# Designing a nanobody against TraK

The binder covers a mostly helical surface of the conjugal transfer protein TraK from Caballeronia, where a short loop lies beside hydrophobic and charged side chains. The target sequence may represent just one domain of the protein.

Target: MEKMSLSQRIAAQVLAESTGPSGAVNRATFLGIQSEVQRAIEEGWSILAIHRALQDSGVISFGYQAFRRYVKALIIDKNLAGIRTNQR

Starting nanobody: DVQLVESGGGLVHPGGSLRLSCAASGRSISLYAMGWFRQAPGKDREFVAAINWDGTRTYYADSVQGRFTISRDNDKNSVYLQMNSLKPEDTAVYYCAAAFTFNDARSEEDIEYWGRGTQVTVSS

The two are predicted to dock like this:
């Protein structure tokens, strides 16, 4: 059995989220609420508070670590790529 | 990832002023909330100031309110701390910090990226 580094384990989880049924469902769930999450971030709420509210209300089921990765990849990094051309 | 490098520290007399700079590299900080923390010898690191991603909100520790001003220049990928009316108790290593949200930037445990620190010494 092969031992994996932490970096390799993170990469494997990201790949599973991209290609597996639960990963695709989780990403689609996040995309469906992305605007609400972005609004809460802009209002300054901590990522922990946002995740807790969404999980406690049943909107999402995935953990905090996955949520942080979605926030970075789908909100922060995506918006940085488009910020110069964005009309407000 | 983001690398944060502080500069502008030094030795200053009580009542003096210093301006700290924090230059970010690796990626833009324009959507991050930013903050400053400080750590005096033998003490825990403490919050100093925070600014939200668009610069419209700031928050200061009580001990620096009215004396320090945080600002940002997203075009230069930089954050600043103007420190006026400096006192000996302001002596510390000052750290730049980046977080996803304004409230995260006020809590040491929720910081995504830390700078390496710059020494400020206020002494007669």
């Amino acid at each position: 059995m092969e031992k994996m580094s932490l970096s390799q384990r993170i990469a494997a989880q990201v790949l599973a989220e991209s290609t597996g049924p639960s990963g695709a469902v989780n990403r689609a769930t996040f995309l469906g609420i992305q605007s609400e999450v972005q609004r809460a971030i802009e209002e300054g709420w901590s990522i922990l508070a946002i995740h807790r509210a969404l999980q406690d209300s049943g909107v999402i089921s995935f953990g905090y670590q996955a949520f942080r990765r979605y926030v970075k990849a789908l909100i922060i990094d995506k918006n940085l790529a488009g910020i110069r051309t964005n009309q407000r | 990832d983001v690398q944060l490098v502080e500069s502008g520290g030094g030795l200053v007399h009580p009542g003096g002023s210093l301006r700290l700079s924090c230059a970010a590299s690796g990626r833009s900080i324009s959507l991050y909330a930013m903050g400053w923390f400080r750590q005096a010898p033998g003490k825990d690191r403490e919050f100093v100031a925070a600014i939200n991603w668009d610069g419209t909100r700031t928050y200061y520790a009580d001990s620096v309110q009215g004396r320090f001003t945080i600002s940002r220049d997203n075009d230069k990928n930089s954050v600043y701390l103007q420190m006026n009316s400096l006192k000996p108790e302001d002596t510390a290593v000052y750290y730049c910090a980046a977080a996803f949200t304004f409230n995260d930037a006020r809590s040491e445990e929720d910081i995504e990226y830390w700078g390496r620190g710059t020494q400020v010494t206020v002494s007669s």

All structures and binding effects here are computed, not measured. Residues are numbered sequentially along each chain, without an antibody numbering scheme. Each step mutates the baseline, the best design so far, and is compared with it.

## CDR3 at the target's loop

The binder is first altered by Asn103Met. Asn103, in CDR3, packs against the target's Gly44 and Ser46 and hydrogen-bonds to the Gly44 backbone through both its main chain and its side chain. The predicted grip stays about as it was, and the baseline stands.

Methionine keeps the main-chain bond, loses the side-chain bond and adds packing against Trp45. Elsewhere, the binder's Asp104 and Asp110 gain polar contacts with the target's Arg68, and Asp110 also with Tyr64. These gains may offset the loss.

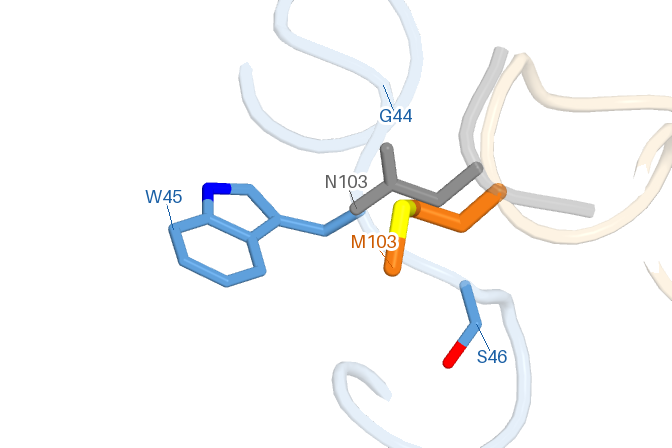
Asn103Met beside the target's Gly44, Trp45 and Ser46, with the old side chain gray, the new one orange and target residues blue. Dashes in these pictures mark polar contacts in a single prediction; the description keeps to bonds found in a majority of the models.

Asn103Arg replaces the same Gly44-bonding amide with a long, positive side chain. This variant's predicted grip is far looser than before, and no reliable binding arrangement emerges. Since methionine is tolerated, charge is a likelier cause than length alone.

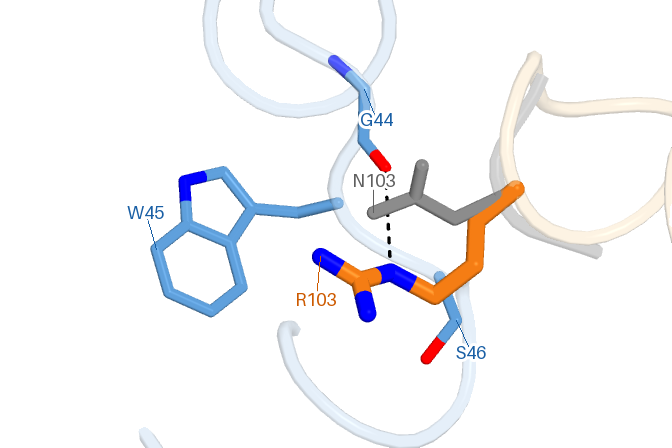
Asn103Arg beside the target's Gly44, Trp45 and Ser46.

## The CDR2 side of the interface

Here Arg57Ile is examined. The binder's Arg57 donates a hydrogen bond to the backbone of the target's Glu43. Modelled binding is greatly diminished, and the nanobody's placement becomes uncertain. Isoleucine's hydrocarbon side chain cannot make that bond, which probably matters.

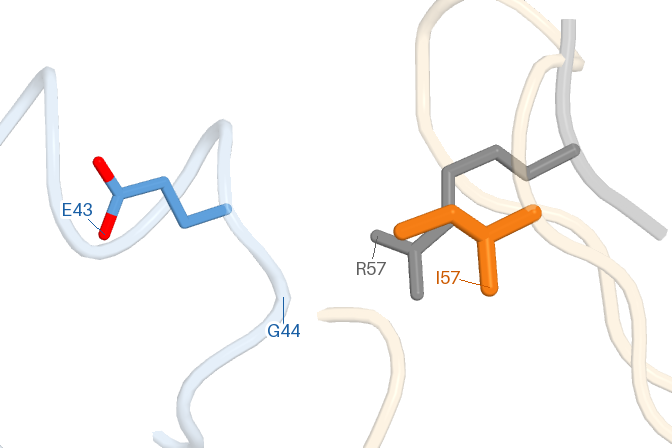
Arg57Ile near the target's Glu43 and Gly44.

Asp54Ser changes a CDR2 residue that makes no lasting contact with TraK. Against the baseline, it is predicted to give a much poorer binder, with no dependable docking. The contacts do not explain this, although the aspartate may help shape its own loop.

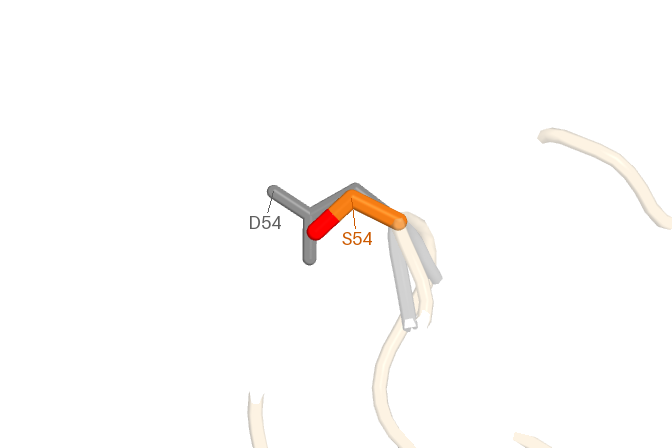
Asp54Ser overlaid on the baseline pose, with no target residue close enough to draw.

Next the binder is altered by Arg57Ala, which trims the side chain bonded to the target's Glu43 down to a methyl group. The computed grip is loosened, and the binding position is again uncertain. Both a small and a bulky nonpolar replacement do worse, suggesting that arginine's reach and polar tip are what count.

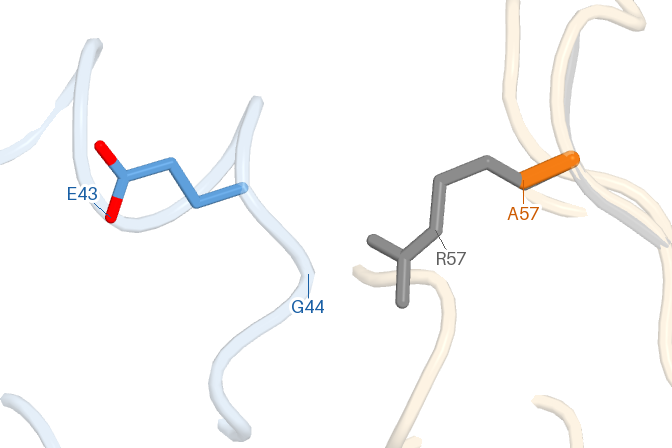
Arg57Ala overlaid on the baseline pose, near the target's Glu43 and Gly44.

## Around the target's Lys72 and Asp77

Tyr113Leu replaces a CDR3 ring that only grazes the target's Lys72. The variant's predicted grip is not appreciably tighter or looser, so the baseline stays. Leucine makes no persistent contact, while the binder's Arg27 picks up packing against the target's Leu80. The ring seems to contribute little here.

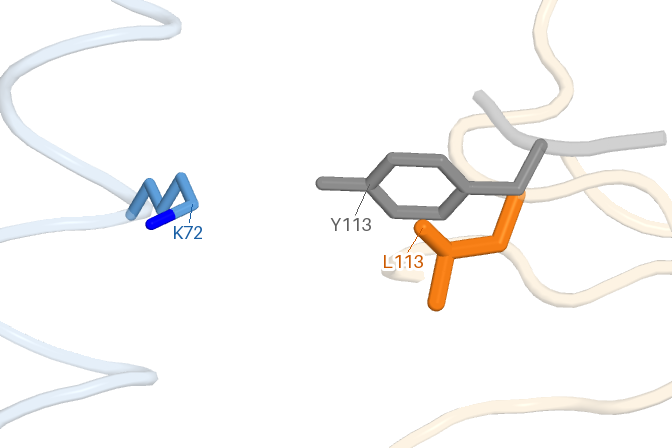
Tyr113Leu near the target's Lys72.

Now Arg27Gln is examined. Arg27, in CDR1, forms a salt bridge with the target's Asp77 but also lies near the positive Lys72. Predicted binding is greatly enhanced, and this variant becomes the baseline.

Glutamine hydrogen-bonds to Asp77 and packs against Leu80. The neutral amide probably keeps a useful polar interaction while relieving the repulsion from Lys72. A salt bridge has to be judged together with the charges around it.

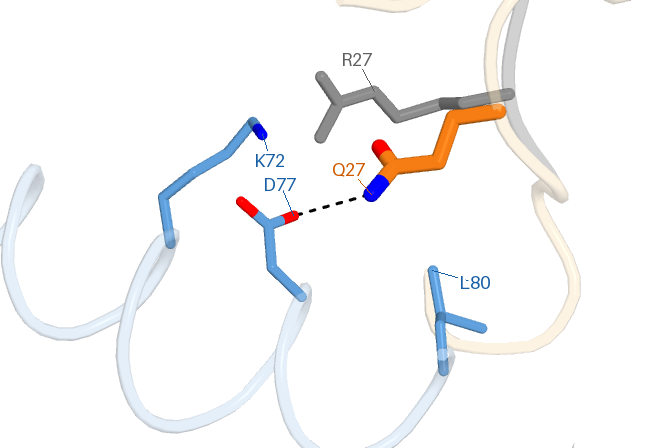
Arg27Gln among the target's Lys72, Asp77 and Leu80.

## CDR3 and neighboring CDR2

Asn103Arg is tried again, now with Gln27 present, replacing the asparagine that bonds twice to the target's Gly44. It is predicted to leave a far poorer binder, with no trustworthy placement. The CDR1 mutation apparently does not make arginine acceptable here.

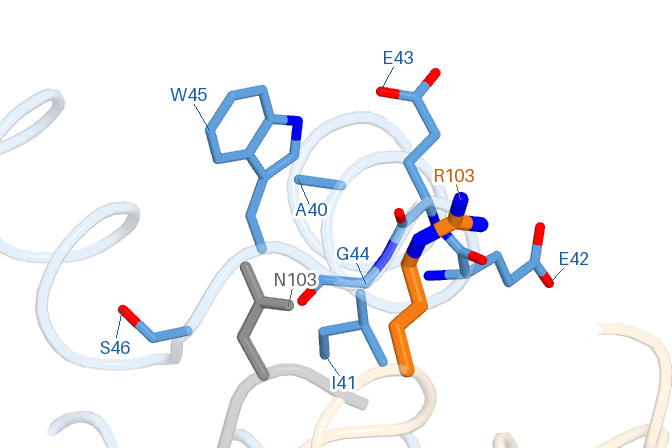
Asn103Arg overlaid on the baseline pose, beside the target's stretch from Ala40 to Ser46.

The binder is then altered by Asp104Gln. Asp104 rests against the target's Ser46 and hydrogen-bonds to the backbone of Ile47. The modelled grip is sharply loosened, and the complex cannot be placed with confidence. A short carboxylate suits a backbone NH group and the nearby positive Arg68 of the target. Glutamine, longer and neutral, probably fits neither as well.

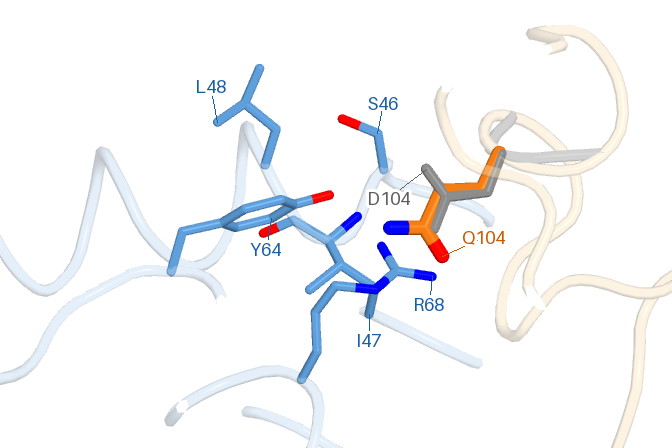
Asp104Gln overlaid on the baseline pose, near the target's Ser46, Ile47, Tyr64 and Arg68.

Phe100Trp enlarges a CDR3 ring nestled among the target's Ile47, Arg68, Val71, Lys72 and Ile76. This variant's predicted grip is much looser than before.

Tryptophan touches the same residues, but the binder's Gln27 loses its bond to Asp77, and its Tyr32 no longer packs against Ile76. The larger ring may push CDR1 away from the target, so a mutation can keep its own contacts while costing others.

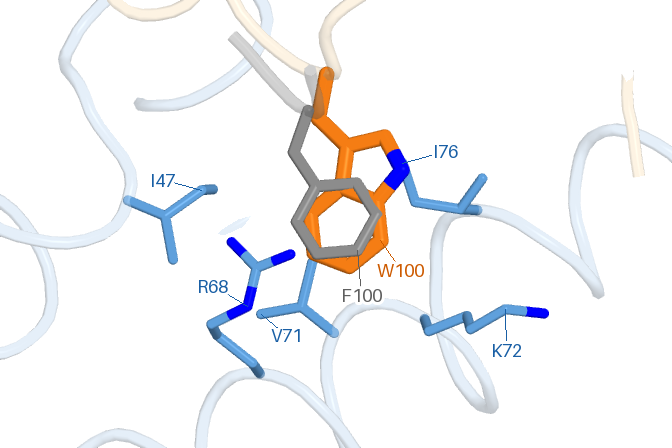
Phe100Trp among the target's Ile47, Arg68, Val71, Lys72 and Ile76.

Here Asp54Ser is examined on the Gln27 baseline, where the aspartate still has no regular partner on TraK. Computed binding is again greatly diminished. Serine makes no sustained contact either, so the cause stays unclear, though the repeat is consistent with a role inside the nanobody.

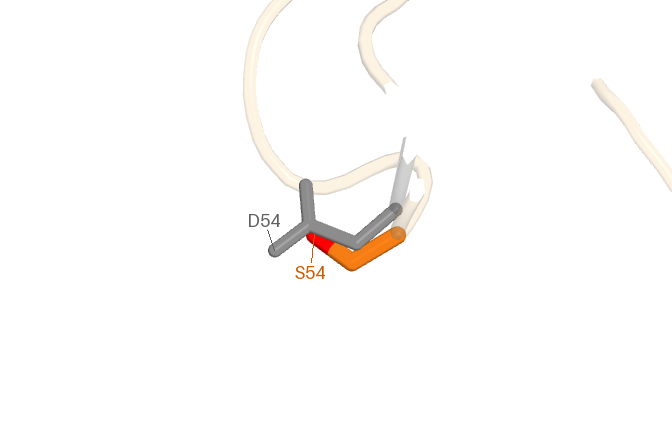
Asp54Ser, with no target residue near enough to draw.

Thr101Trp replaces a CDR3 threonine that fits against the target's Ile41, Gly44, Trp45 and Ile47 and hydrogen-bonds to the Trp45 backbone. It is predicted to make a much poorer binder, without a convincing bound arrangement. The indole is probably too large for this niche, and it lacks threonine's hydroxyl.

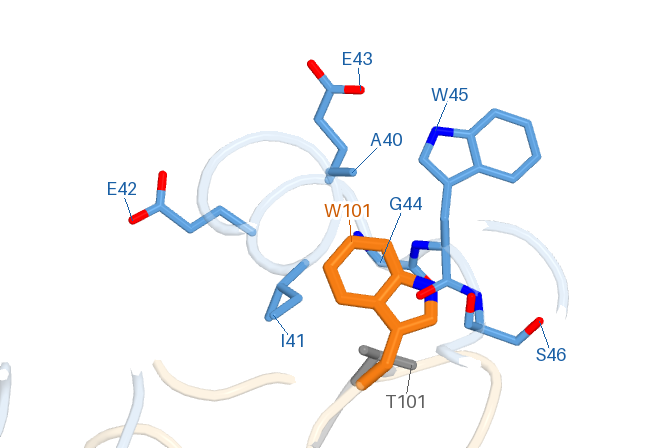
Thr101Trp overlaid on the baseline pose, beside the target's stretch from Ala40 to Ser46.

The binder is next altered by Phe100Val, shrinking the residue that reaches the target's Ile47, Val71 and Ile76 and the side chains of Arg68 and Lys72. The expected grip is severely loosened, and no clear docking is found. Valine likely leaves the site underfilled. Together with the tryptophan result, this points to a narrow size preference.

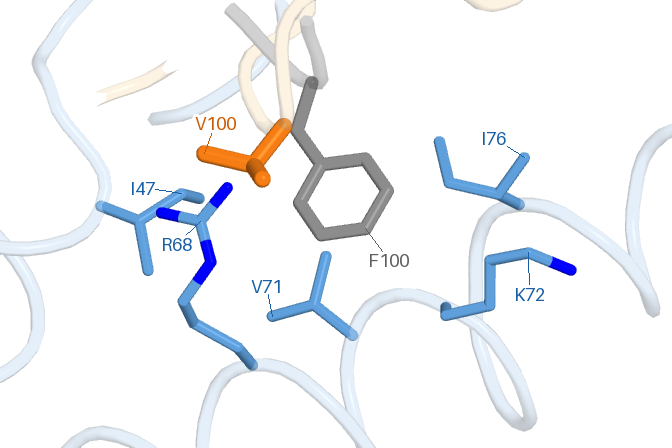
Phe100Val overlaid on the baseline pose, among the target's Ile47, Arg68, Val71, Lys72 and Ile76.

Asn103Lys puts an amine in place of the amide bonded to the target's Gly44. The variant's predicted grip is far looser, and its position is unresolved. Lysine resembles the tolerated methionine in length but shares arginine's charge. This supports a dislike of positive charge here, perhaps because the target's Arg68 is within reach.

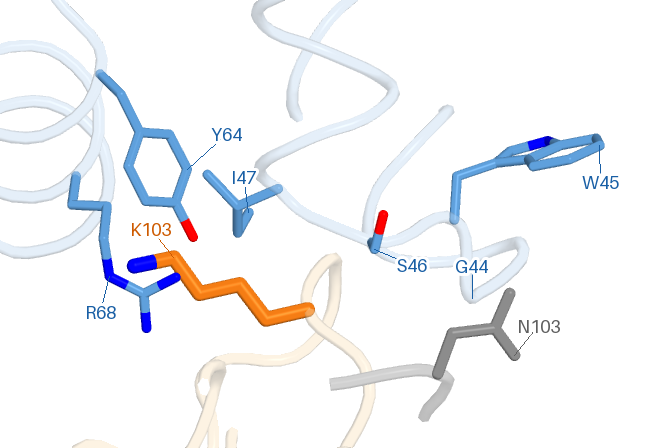
Asn103Lys overlaid on the baseline pose, near the target's Gly44 to Ile47, Tyr64 and Arg68.

Now Thr101Gly is examined, removing the side chain that sits by the target's Ile41 and Ile47 and bonds to the Trp45 backbone. Modelled binding is greatly diminished, with no reliable placement. Glycine offers neither packing nor a hydroxyl, and it may make CDR3 more flexible. With tryptophan also disfavored, the niche seems to need a small side chain that can hydrogen-bond.

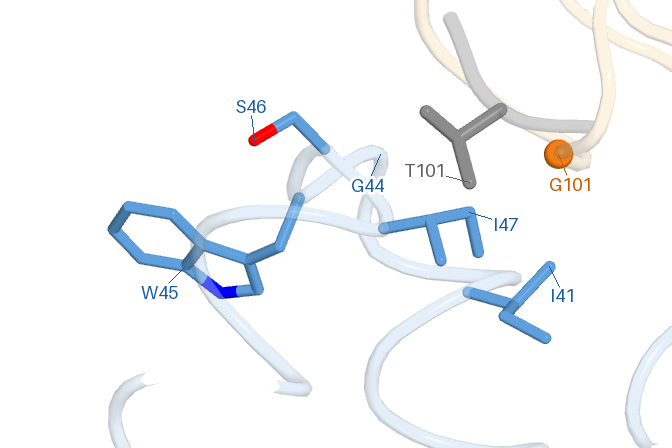
Thr101Gly overlaid on the baseline pose, near the target's Ile41 and Gly44 to Ile47.

Trp53Ala removes a large CDR2 ring that packs against the target's Glu42 in the starting design but only brushes it in the baseline. It is predicted to leave a better binder, and it is carried forward.

Alanine makes no consistent contact, while the binder's Ser28, in CDR1, now packs against the target's Leu80. Losing a bulky, little-used ring may let the nanobody settle more closely, although the contacts do not establish this.

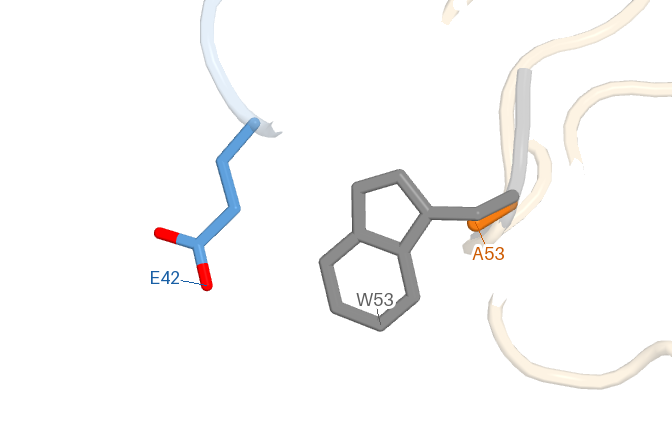
Trp53Ala near the target's Glu42.

## The whole interface

The best design is Arg27Gln/Trp53Ala. It is predicted to bind far better than the starting nanobody, and its interface is modelled with confidence.

Final nanobody: DVQLVESGGGLVHPGGSLRLSCAASGQSISLYAMGWFRQAPGKDREFVAAINADGTRTYYADSVQGRFTISRDNDKNSVYLQMNSLKPEDTAVYYCAAAFTFNDARSEEDIEYWGRGTQVTVSS

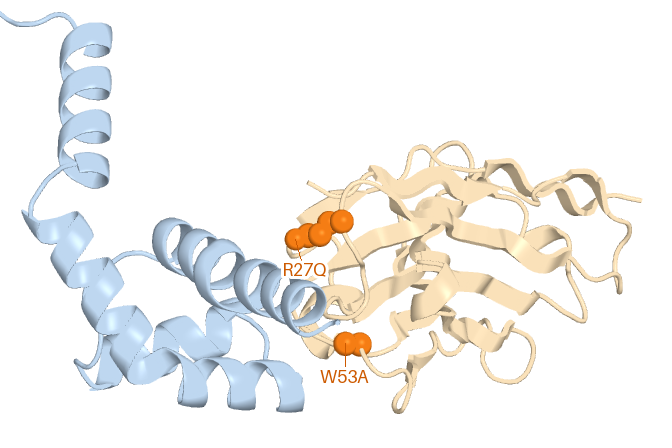
The final complex, with the target pale blue, the binder pale orange and the mutated side chains as orange spheres.

The predictions favor a CDR3 closely fitted to the target's loop and adjoining helices. On the binder, position 100 suits a phenylalanine-sized ring and position 101 a small hydroxyl-bearing side chain. Position 103 accepts neutral asparagine or methionine. Position 104 favors aspartate, which in the final model bonds to the target's Ile47 backbone and joins the binder's Glu112 in pairing with Arg68.

On either side, the models favor neutral Gln27 facing the target's Asp77, and Arg57 reaching the Glu43 backbone. The binder's Ser28, Leu31 and Tyr32 cover the patch around Ile76 and Leu80. Alanine is preferred to tryptophan at 53, and Asp54 is worth keeping although it has no steady target contact.

The predictions argue against positive charge at binder positions 27 and 103, large size changes at 100 and 101, nonpolar replacements at 57, and giving up the short acidic side chain at 104.